The target is a YcaO domain-containing protein from Amycolatopsis; the sequence shown may be one domain of it: MYMTTVALAATEGAPQRRLDSNLVVDLLWALAAPELGIQHLRVVTGPGRIRLVVFSVAADARSGALAGKSLCENAIRSAPQLRGWYVEPGAADRPVARSD

The binder is a nanobody, a single antibody domain that binds mainly through three loops, CDR1 to CDR3. The starting design is: EVQLQASGGGLVQPGGSLRLSCAASGITLSNALSSWYRQAPGKQREVVATISKGGYTDYQDSVEGRFTISRDMAKNTVYLQMNSLKPEDTAVYFCNALYYPRGIRDYWGQGTQVTVSS

The two are predicted to dock like this:
Amino acid sequence: MYMTTVALAATEGAPQRRLDSNLVVDLLWALAAPELGIQHLRVVTGPGRIRLVVFSVAADARSGALAGKSLCENAIRSAPQLRGWYVEPGAADRPVARSD
Amino acid sequence: EVQLQASGGGLVQPGGSLRLSCAASGITLSNALSSWYRQAPGKQREVVATISKGGYTDYQDSVEGRFTISRDMAKNTVYLQMNSLKPEDTAVYFCNALYYPRGIRDYWGQGTQVTVSS
Repeated sequence: MYMTTVALAATEGAPQRRLDSNLVVDLLWALAAPELGIQHLRVVTGPGRIRLVVFSVAADARSGALAGKSLCENAIRSAPQLRGWYVEPGAADRPVARSD
Repeated sequence: EVQLQASGGGLVQPGGSLRLSCAASGITLSNALSSWYRQAPGKQREVVATISKGGYTDYQDSVEGRFTISRDMAKNTVYLQMNSLKPEDTAVYFCNALYYPRGIRDYWGQGTQVTVSS
């Protein structure tokens, strides 16, 4: 199992709201395709910012990082609650060590 | 077949109240993220209130403190209680349920007109 981090930010033209972290978790689970292998999500929110930790079953750390990025890109496209948000560059590019 | 039946709109004076209802069939709202949207003439449809599967809520800034989203799981119905209504709340209101077991699928109810005027 791989642990990766993804950061989302609201663009300058969008409201810099703090979304409820549990609402974001529920939204992401509603949008998580099974083939992404996502097992756990942890979310911390701030004004115009979302940081999430994604735990996934993947062939390698790069595949795990791509799963987290793919989930977030899909959420931005699909959920009006995230209109005007984006995945911050570099947050999903850095693999992290296995969690166990 | 999935259906969302929105009702409860009407004409009301400023400062008044309305309660919108959205009854669902074909899906169980306990497994959905439910939202109310509104669309004023000449404007884009915007999300007003959201209640997640776990019961967590989020509101548009302009309605927070005045509007309350809620659910009755026994009736499979989501509500929007609208208090202290203002002319700028005039719009067609739509309910939406986001349900994603195998892909992105959301469901929309028919609109219900809310008009706030003196």

The site has two parts. One is helical and includes the target's N22, L23, D26, L27, W29, A30 and L31. The other is made of loops: A14 to D20, plus P80, Q81 and R83. It therefore offers greasy patches (L23, L27, A30), an acid (D26) and a basic stretch (R17, R18). The starting design has no reliable modelled placement on this surface.

Everything here is computed, not measured: structures are predicted by a model, and each edit's effect comes from comparing how the model rates the interface with and without it. Whether any of these designs really binds is unknown. Residues are numbered straight along each chain, not by an antibody scheme. Each round tests one edit against the baseline, the best design so far.

### Round 1: L33M

Q: L33 sits in CDR1. Is L33M an upgrade over the baseline for predicted binding?

A: No, it's a predicted downgrade, and L33 stays. Neither version has a dependable modelled pose, so there are no contacts to compare. Both side chains are greasy and similar in size, and the contacts leave the result unexplained.

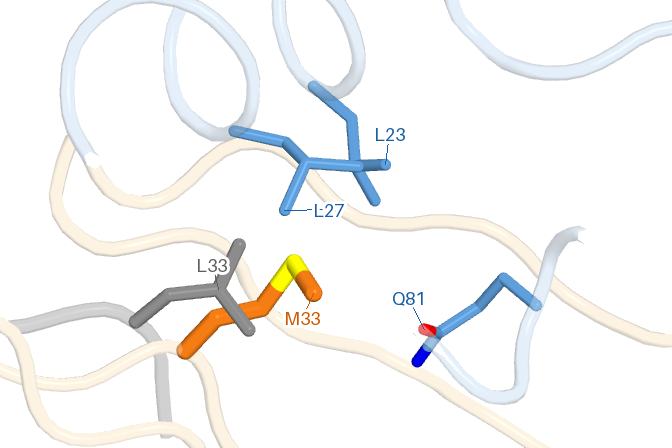
Close-up of L33M, with the old side chain in gray, the new one in orange and the target's L23, L27 and Q81 in blue. Each close-up shows one of several predicted models, with close polar atoms joined by dashes; the text counts only contacts that most of the models share.

### Round 2: Y59H

Q: Y59 is in CDR2. Would the Y59H variant be a stronger or a weaker candidate for binding the target?

A: Stronger, by prediction, so H59 joins the baseline. Y59 has no trustworthy placement to describe. With H59, the binder's backbone at this position hydrogen-bonds to the target's R17. That bond doesn't come from the histidine ring, so the side chain's own part is unclear. Perhaps the smaller ring simply lets the loop settle more easily.

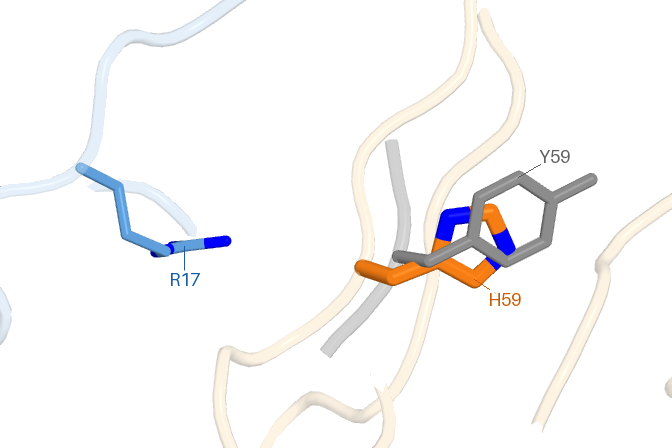
Close-up of Y59H, with the target's R17.

### Round 3: S52R

Q: S52 is also in CDR2. In what direction, if any, would S52R move predicted binding?

A: Downward, and by a lot, so S52 stays. In the baseline, S52 hydrogen-bonds to the target's D26 and rests against it. With R52 the model no longer settles on a pose. Arginine's positive charge might seem a good match for an acid, but its bulk is probably too much for a spot that holds a serine.

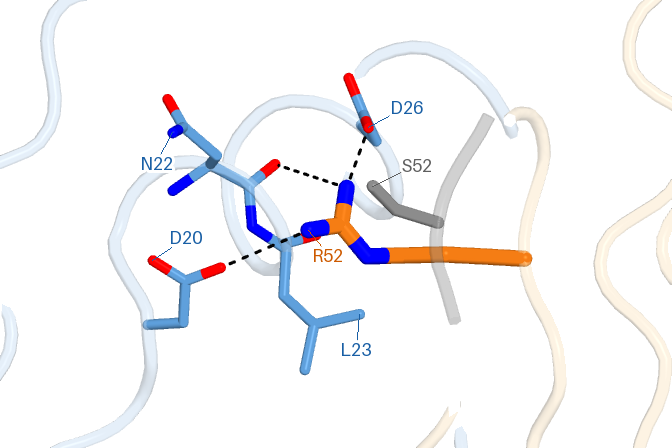
Close-up of S52R, with the target's D20, N22, L23 and D26.

### Round 4: D58E

Q: D58 lies further along CDR2. Would the binder bind better or worse after D58E?

A: Much worse, the model predicts, and D58 is kept. D58 forms a salt bridge with the target's R17. E58 carries the same charge on a longer side chain, yet the confident pose is lost. Charge alone is evidently not enough here; the extra length is the likely problem.

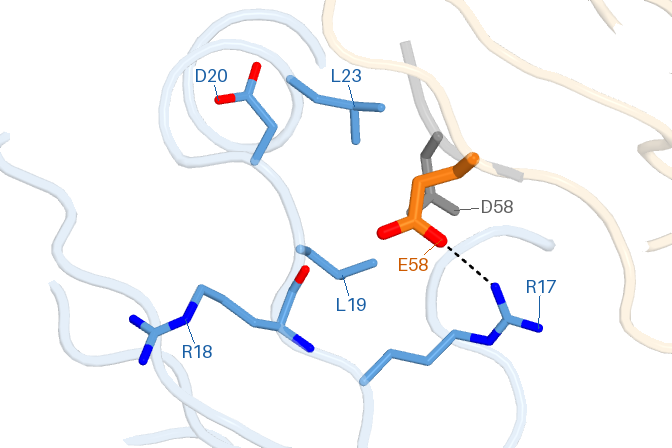
Close-up of D58E, with the target's R17, R18, L19, D20 and L23.

### Round 5: T57V

Q: T57 is the CDR2 neighbor of D58. Is T57V an upgrade over the baseline for predicted binding?

A: No, it's a sideways move by prediction, and T57 stays. Threonine and valine alike make only glancing contact with the target's D20 and L23. The two are close in size, and swapping a hydroxyl for a methyl probably matters little where the side chain does so little.

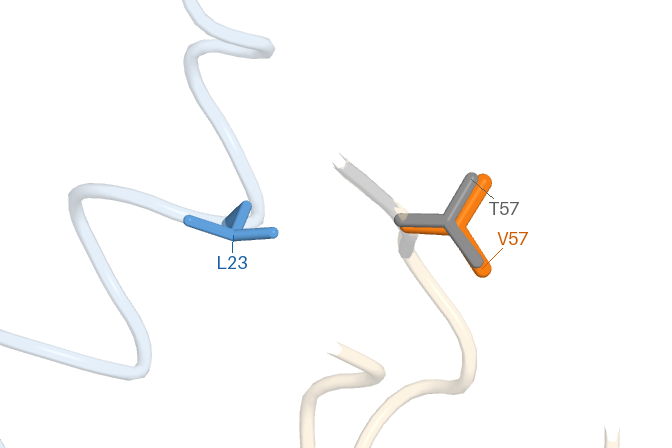
Close-up of T57V, with the target's L23.

### Round 6: L98N

Q: L98 is in CDR3. Would the L98N variant be a stronger or a weaker candidate?

A: Weaker, by prediction, so L98 remains. L98 lies against the target's A30 and L31, a greasy pairing. N98 leaves the model without a firm pose. Asparagine is polar, so it is likely a poor partner for that hydrophobic patch.

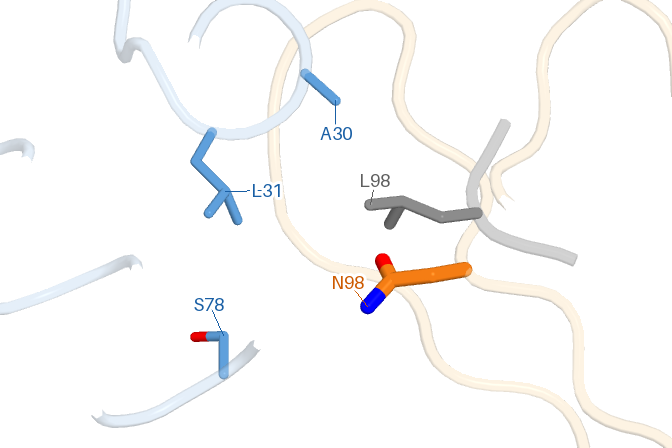
Close-up of L98N, with the target's A30, L31 and S78.

### Round 7: S52Y

Q: Back at S52 in CDR2, in what direction, if any, would S52Y move predicted binding?

A: Sharply downward, and the serine stays. The baseline's hydrogen bond and close contact with the target's D26 have no counterpart, because the Y52 variant yields no reliable pose. Tyrosine also has a hydroxyl, but on a large ring, so size again looks like the obstacle.

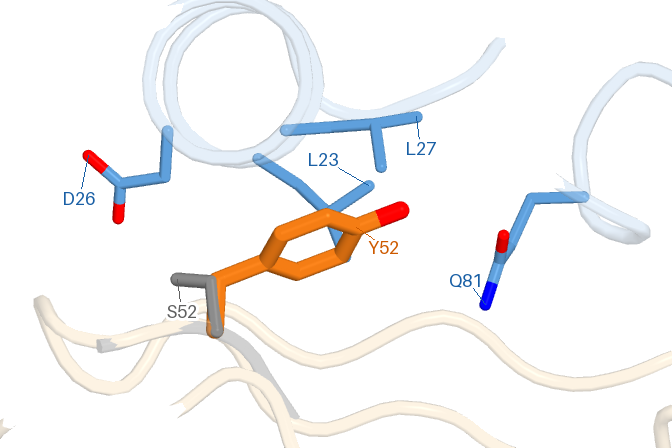
Close-up of S52Y, laid onto the baseline's pose, with the target's L23, D26, L27 and Q81.

### Round 8: S52T

Q: Threonine keeps serine's hydroxyl and adds one methyl. Would the binder bind better or worse after S52T?

A: Worse, by prediction, though the drop is not as large as with arginine or tyrosine. S52 is retained. Its contacts with the target's D26 can't be traced in the variant, which has no confident pose. Even one added methyl may be too much here.

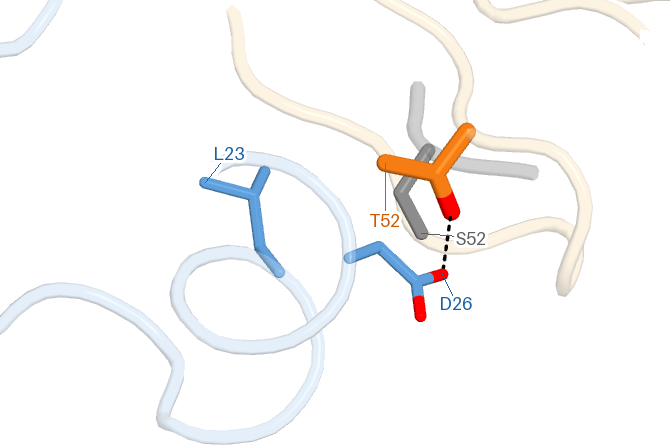
Close-up of S52T, with the target's L23 and D26.

### Round 9: G103P

Q: G103 is in CDR3. Is G103P an upgrade over the baseline for predicted binding?

A: No, it's a large predicted downgrade, and G103 stays. The glycine's backbone hydrogen-bonds to the backbone of the target's A30. P103 gives no dependable pose. Proline is rigid and lacks the backbone N–H of other residues, so it probably can't take glycine's place in that pairing.

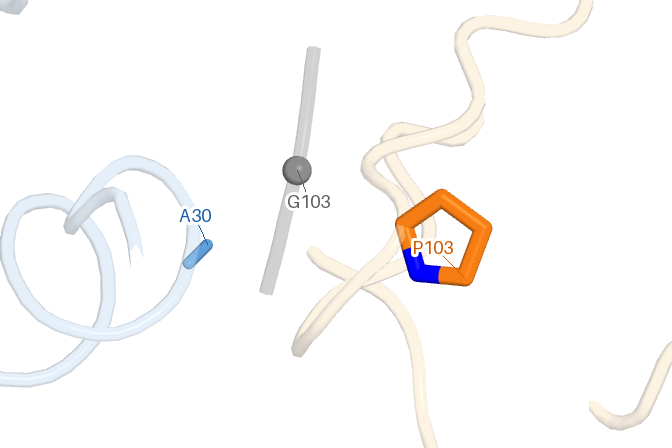
Close-up of G103P, laid onto the baseline's pose, with the target's A30.

### Round 10: S52A

Q: Alanine is smaller than serine and has no hydroxyl. Would the S52A variant be a stronger or a weaker candidate?

A: Much weaker, the model predicts, so S52 holds its place. Size can't be the objection this time. Alanine can't make the side-chain hydrogen bond that S52 makes to the target's D26, and the variant has no firm pose. The hydroxyl itself seems to matter.

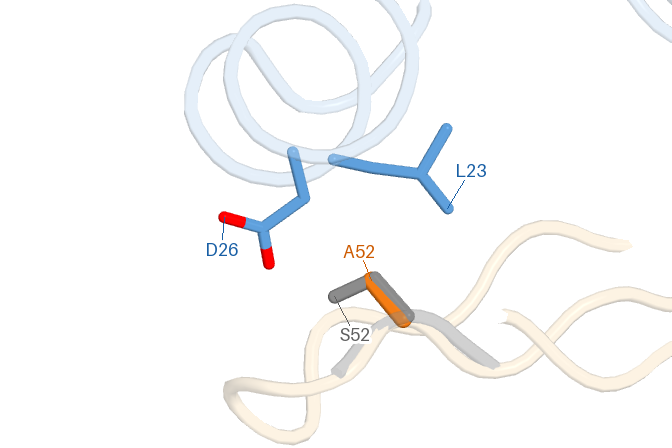
Close-up of S52A, laid onto the baseline's pose, with the target's L23 and D26.

### Round 11: I104R

Q: I104 is near the end of CDR3. In what direction, if any, would I104R move predicted binding?

A: Upward, so R104 enters the baseline. Neither I104 nor R104 keeps a steady contact with the target. The one change recorded is elsewhere: the binder's V47, in the framework, now rests on the target's Q81. How the arginine would bring that about isn't clear from the contacts.

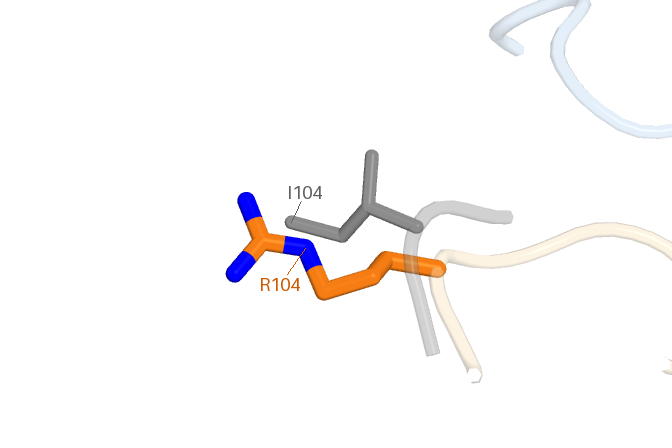
Close-up of I104R, where no target residue is near enough to be drawn.

### Round 12: L33I

Q: At L33 in CDR1, would the binder bind better or worse after L33I?

A: Worse, by prediction, and L33 stays. L33 sits against the target's L27. I33 keeps that contact and adds one with D26, but the binder's L98 loses its hold on L31. Isoleucine is just as greasy but branches differently, which may shift the fit slightly.

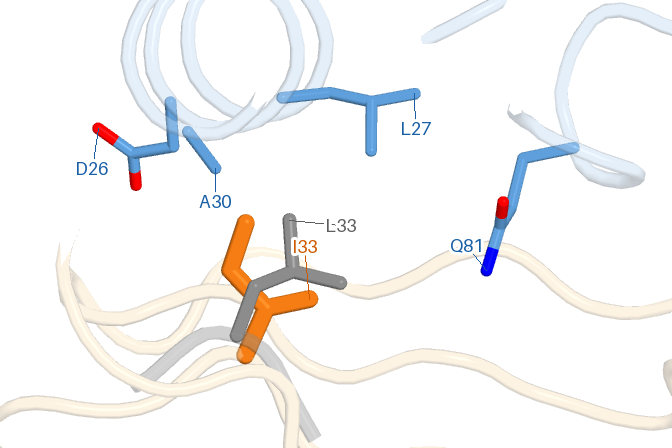
Close-up of L33I, with the target's D26, L27, A30 and Q81.

### Round 13: R102T

Q: R102 is in CDR3. Is R102T an upgrade over the baseline for predicted binding?

A: No, it's a sideways move by prediction, and R102 is kept. R102 leans on the target's P34, while T102 has no steady contact. Losing that touch costs almost nothing in the model, so it probably contributes little.

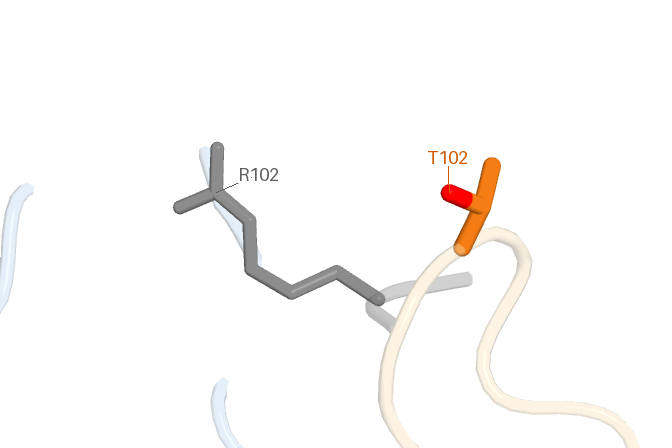
Close-up of R102T, with the old binder laid onto the new pose and no target residue near enough to be drawn.

### Round 14: D58S

Q: At D58 in CDR2, would the D58S variant be a stronger or a weaker candidate?

A: Far stronger, by prediction, and S58 joins the baseline. D58's salt bridge with the target's R17 and its contact with L19 go. S58 instead hydrogen-bonds to Q16 and sits against L23. Nearby, the binder's Q60 and D61 gain contacts with P15 and Q16, while L98 lets go of A30 and L31. A small, uncharged side chain probably lets this stretch lie closer to the target's loop.

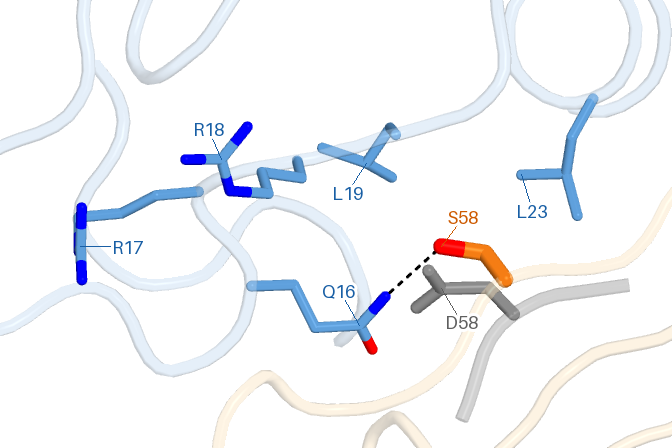
Close-up of D58S, with the target's Q16, R17, R18, L19 and L23.

### Round 15: T50V

Q: T50 is at the start of CDR2. In what direction, if any, would T50V move predicted binding?

A: Steeply downward, so T50 stays. T50 touches the target's L23 and hydrogen-bonds to Q81. V50 touches A30 instead, and the binder's L33, S35 and S58 lose contacts with L27, Q81 and L23. Valine is close to threonine in size but has no hydroxyl, so the missing hydrogen bond is a likely cause.

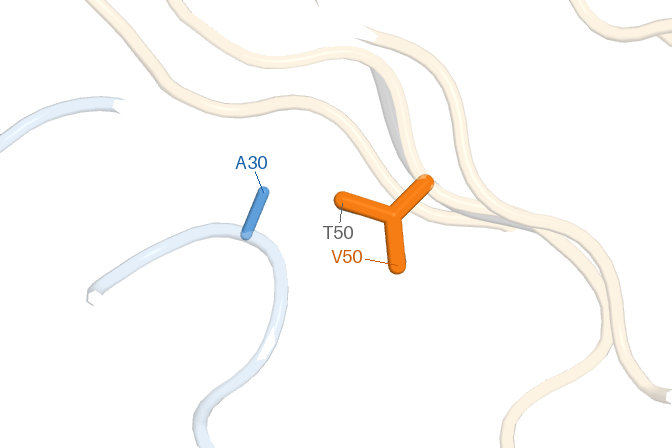
Close-up of T50V, with the old binder laid onto the new pose and the target's A30.

### Round 16: Y56K

Q: Y56 is in the middle of CDR2. Would the binder bind better or worse after Y56K?

A: Far worse, by prediction, and Y56 is kept. Its ring lies against the target's N22 and L23. K56 leaves no confident pose. A flexible, charged chain is probably a poor substitute for a broad aromatic ring beside a leucine.

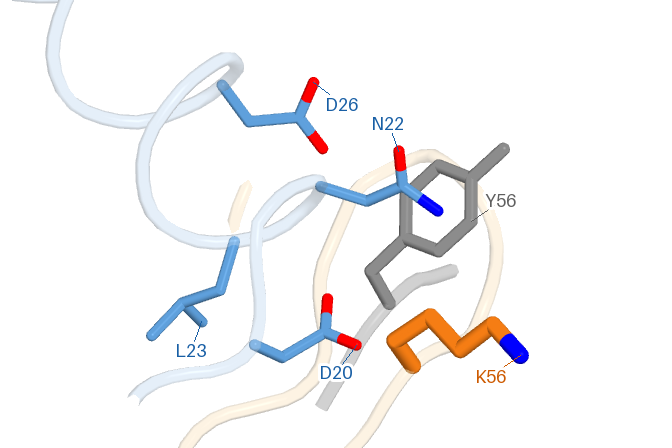
Close-up of Y56K, with the target's D20, N22, L23 and D26.

### Round 17: Y100E

Q: Y100 is in CDR3. Is Y100E an upgrade over the baseline for predicted binding?

A: No, it's a predicted downgrade, and Y100 remains. Y100 rests on the target's A30; E100 only grazes it, and the binder's D61 also loses touch with Q16. A negative charge likely suits a small greasy residue less well than an aromatic ring does.

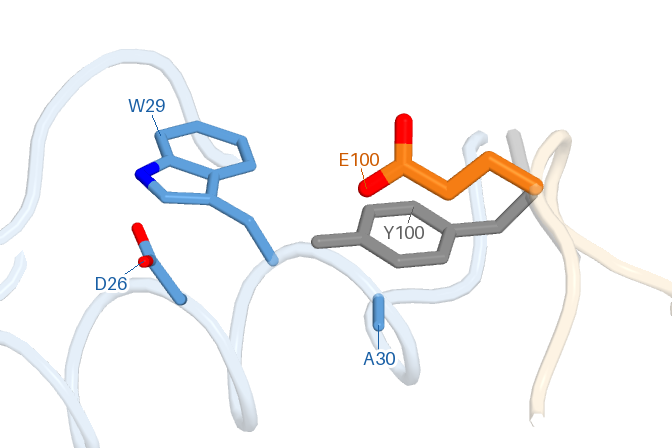
Close-up of Y100E, with the target's D26, W29 and A30.

### Round 18: L33I

Q: The same CDR1 edit returns, now on a baseline carrying S58. Would L33I make a stronger or a weaker candidate?

A: Weaker again, by prediction, so L33 stays. I33 still touches the target's D26 and L27, but S58 trades its hydrogen bond to Q16 for one to the backbone of D20. As before, a direct contact is gained without benefit, perhaps because the branched side chain nudges the fit.

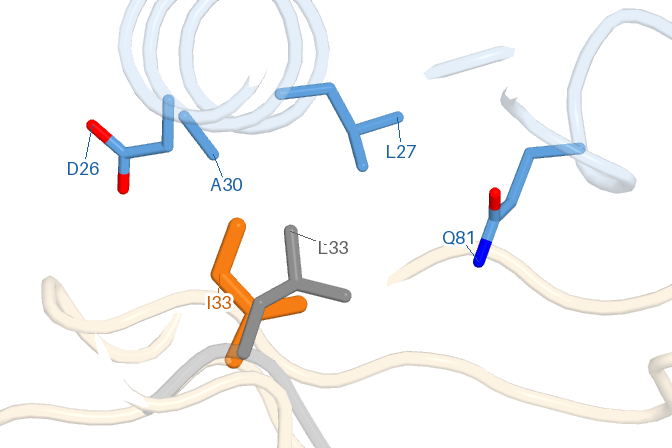
Close-up of L33I on the newer baseline, with the target's D26, L27, A30 and Q81.

### Round 19: S52K

Q: In what direction, if any, would S52K, in CDR2, move predicted binding?

A: Far downward, and S52 is retained. It hydrogen-bonds to the target's D26 and sits against L23 and D26; K52 has no reliable pose. As with arginine, a positive charge near the acid doesn't rescue the edit, and length is the likely trouble.

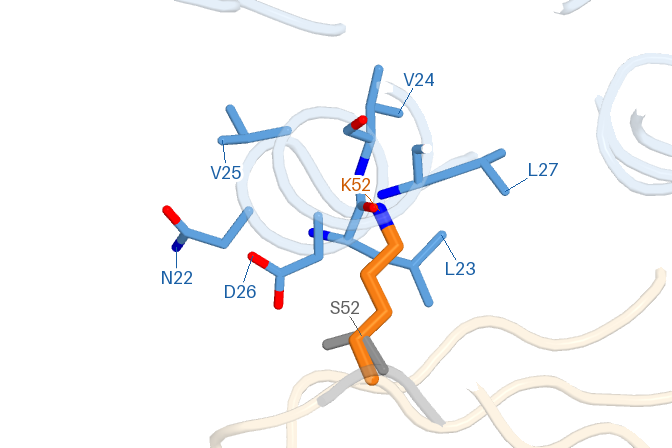
Close-up of S52K, laid onto the baseline's pose, with the target's N22, L23, V24, V25, D26 and L27.

### What this target wants from a binder

The best design carries Y59H, I104R and D58S, and is predicted to be far better than the start, with a confident modelled interface: EVQLQASGGGLVQPGGSLRLSCAASGITLSNALSSWYRQAPGKQREVVATISKGGYTSHQDSVEGRFTISRDMAKNTVYLQMNSLKPEDTAVYFCNALYYPRGRRDYWGQGTQVTVSS

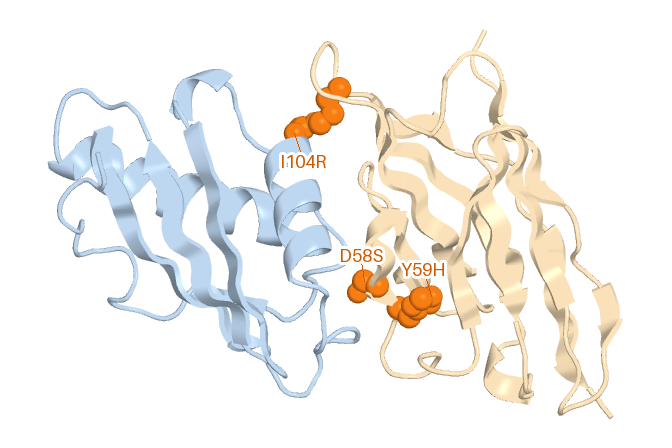
The whole final complex, with the target in pale blue, the binder in pale orange and the side chains that differ from the start as orange spheres.

CDR2 carries most of the interface. The predictions favor a serine at 52, facing D26: larger residues, alanine and even threonine all fare worse, so it appears to need both a hydroxyl and small size. At 50, threonine is favored over valine, in keeping with its hydrogen bond to Q81. At 56, an aromatic ring against N22 and L23 is favored over lysine.

At 58, a small polar serine beats aspartate, and aspartate beats glutamate. A salt bridge with R17 is therefore not essential, and a long acid is best avoided. Histidine at 59 is favored over tyrosine, though the reason is uncertain.

In CDR1, leucine at 33 suits L27 better than methionine or isoleucine does. In CDR3, the predictions favor tyrosine over glutamate at 100, beside A30, and glycine over proline at 103. Leucine beats asparagine at 98, but that was seen before D58S, after which L98's contacts with the target disappear, so its present value is less sure. Arginine at 104 helps without a visible contact, and positions 57 and 102 tolerate the edits tried.

S35, Y37, V47, Q60 and D61 also touch the target in the final model, but none was edited, so their importance is untested. The broad lesson is to match side-chain size and polarity closely, and not to count on an opposite charge to make up for a poor fit.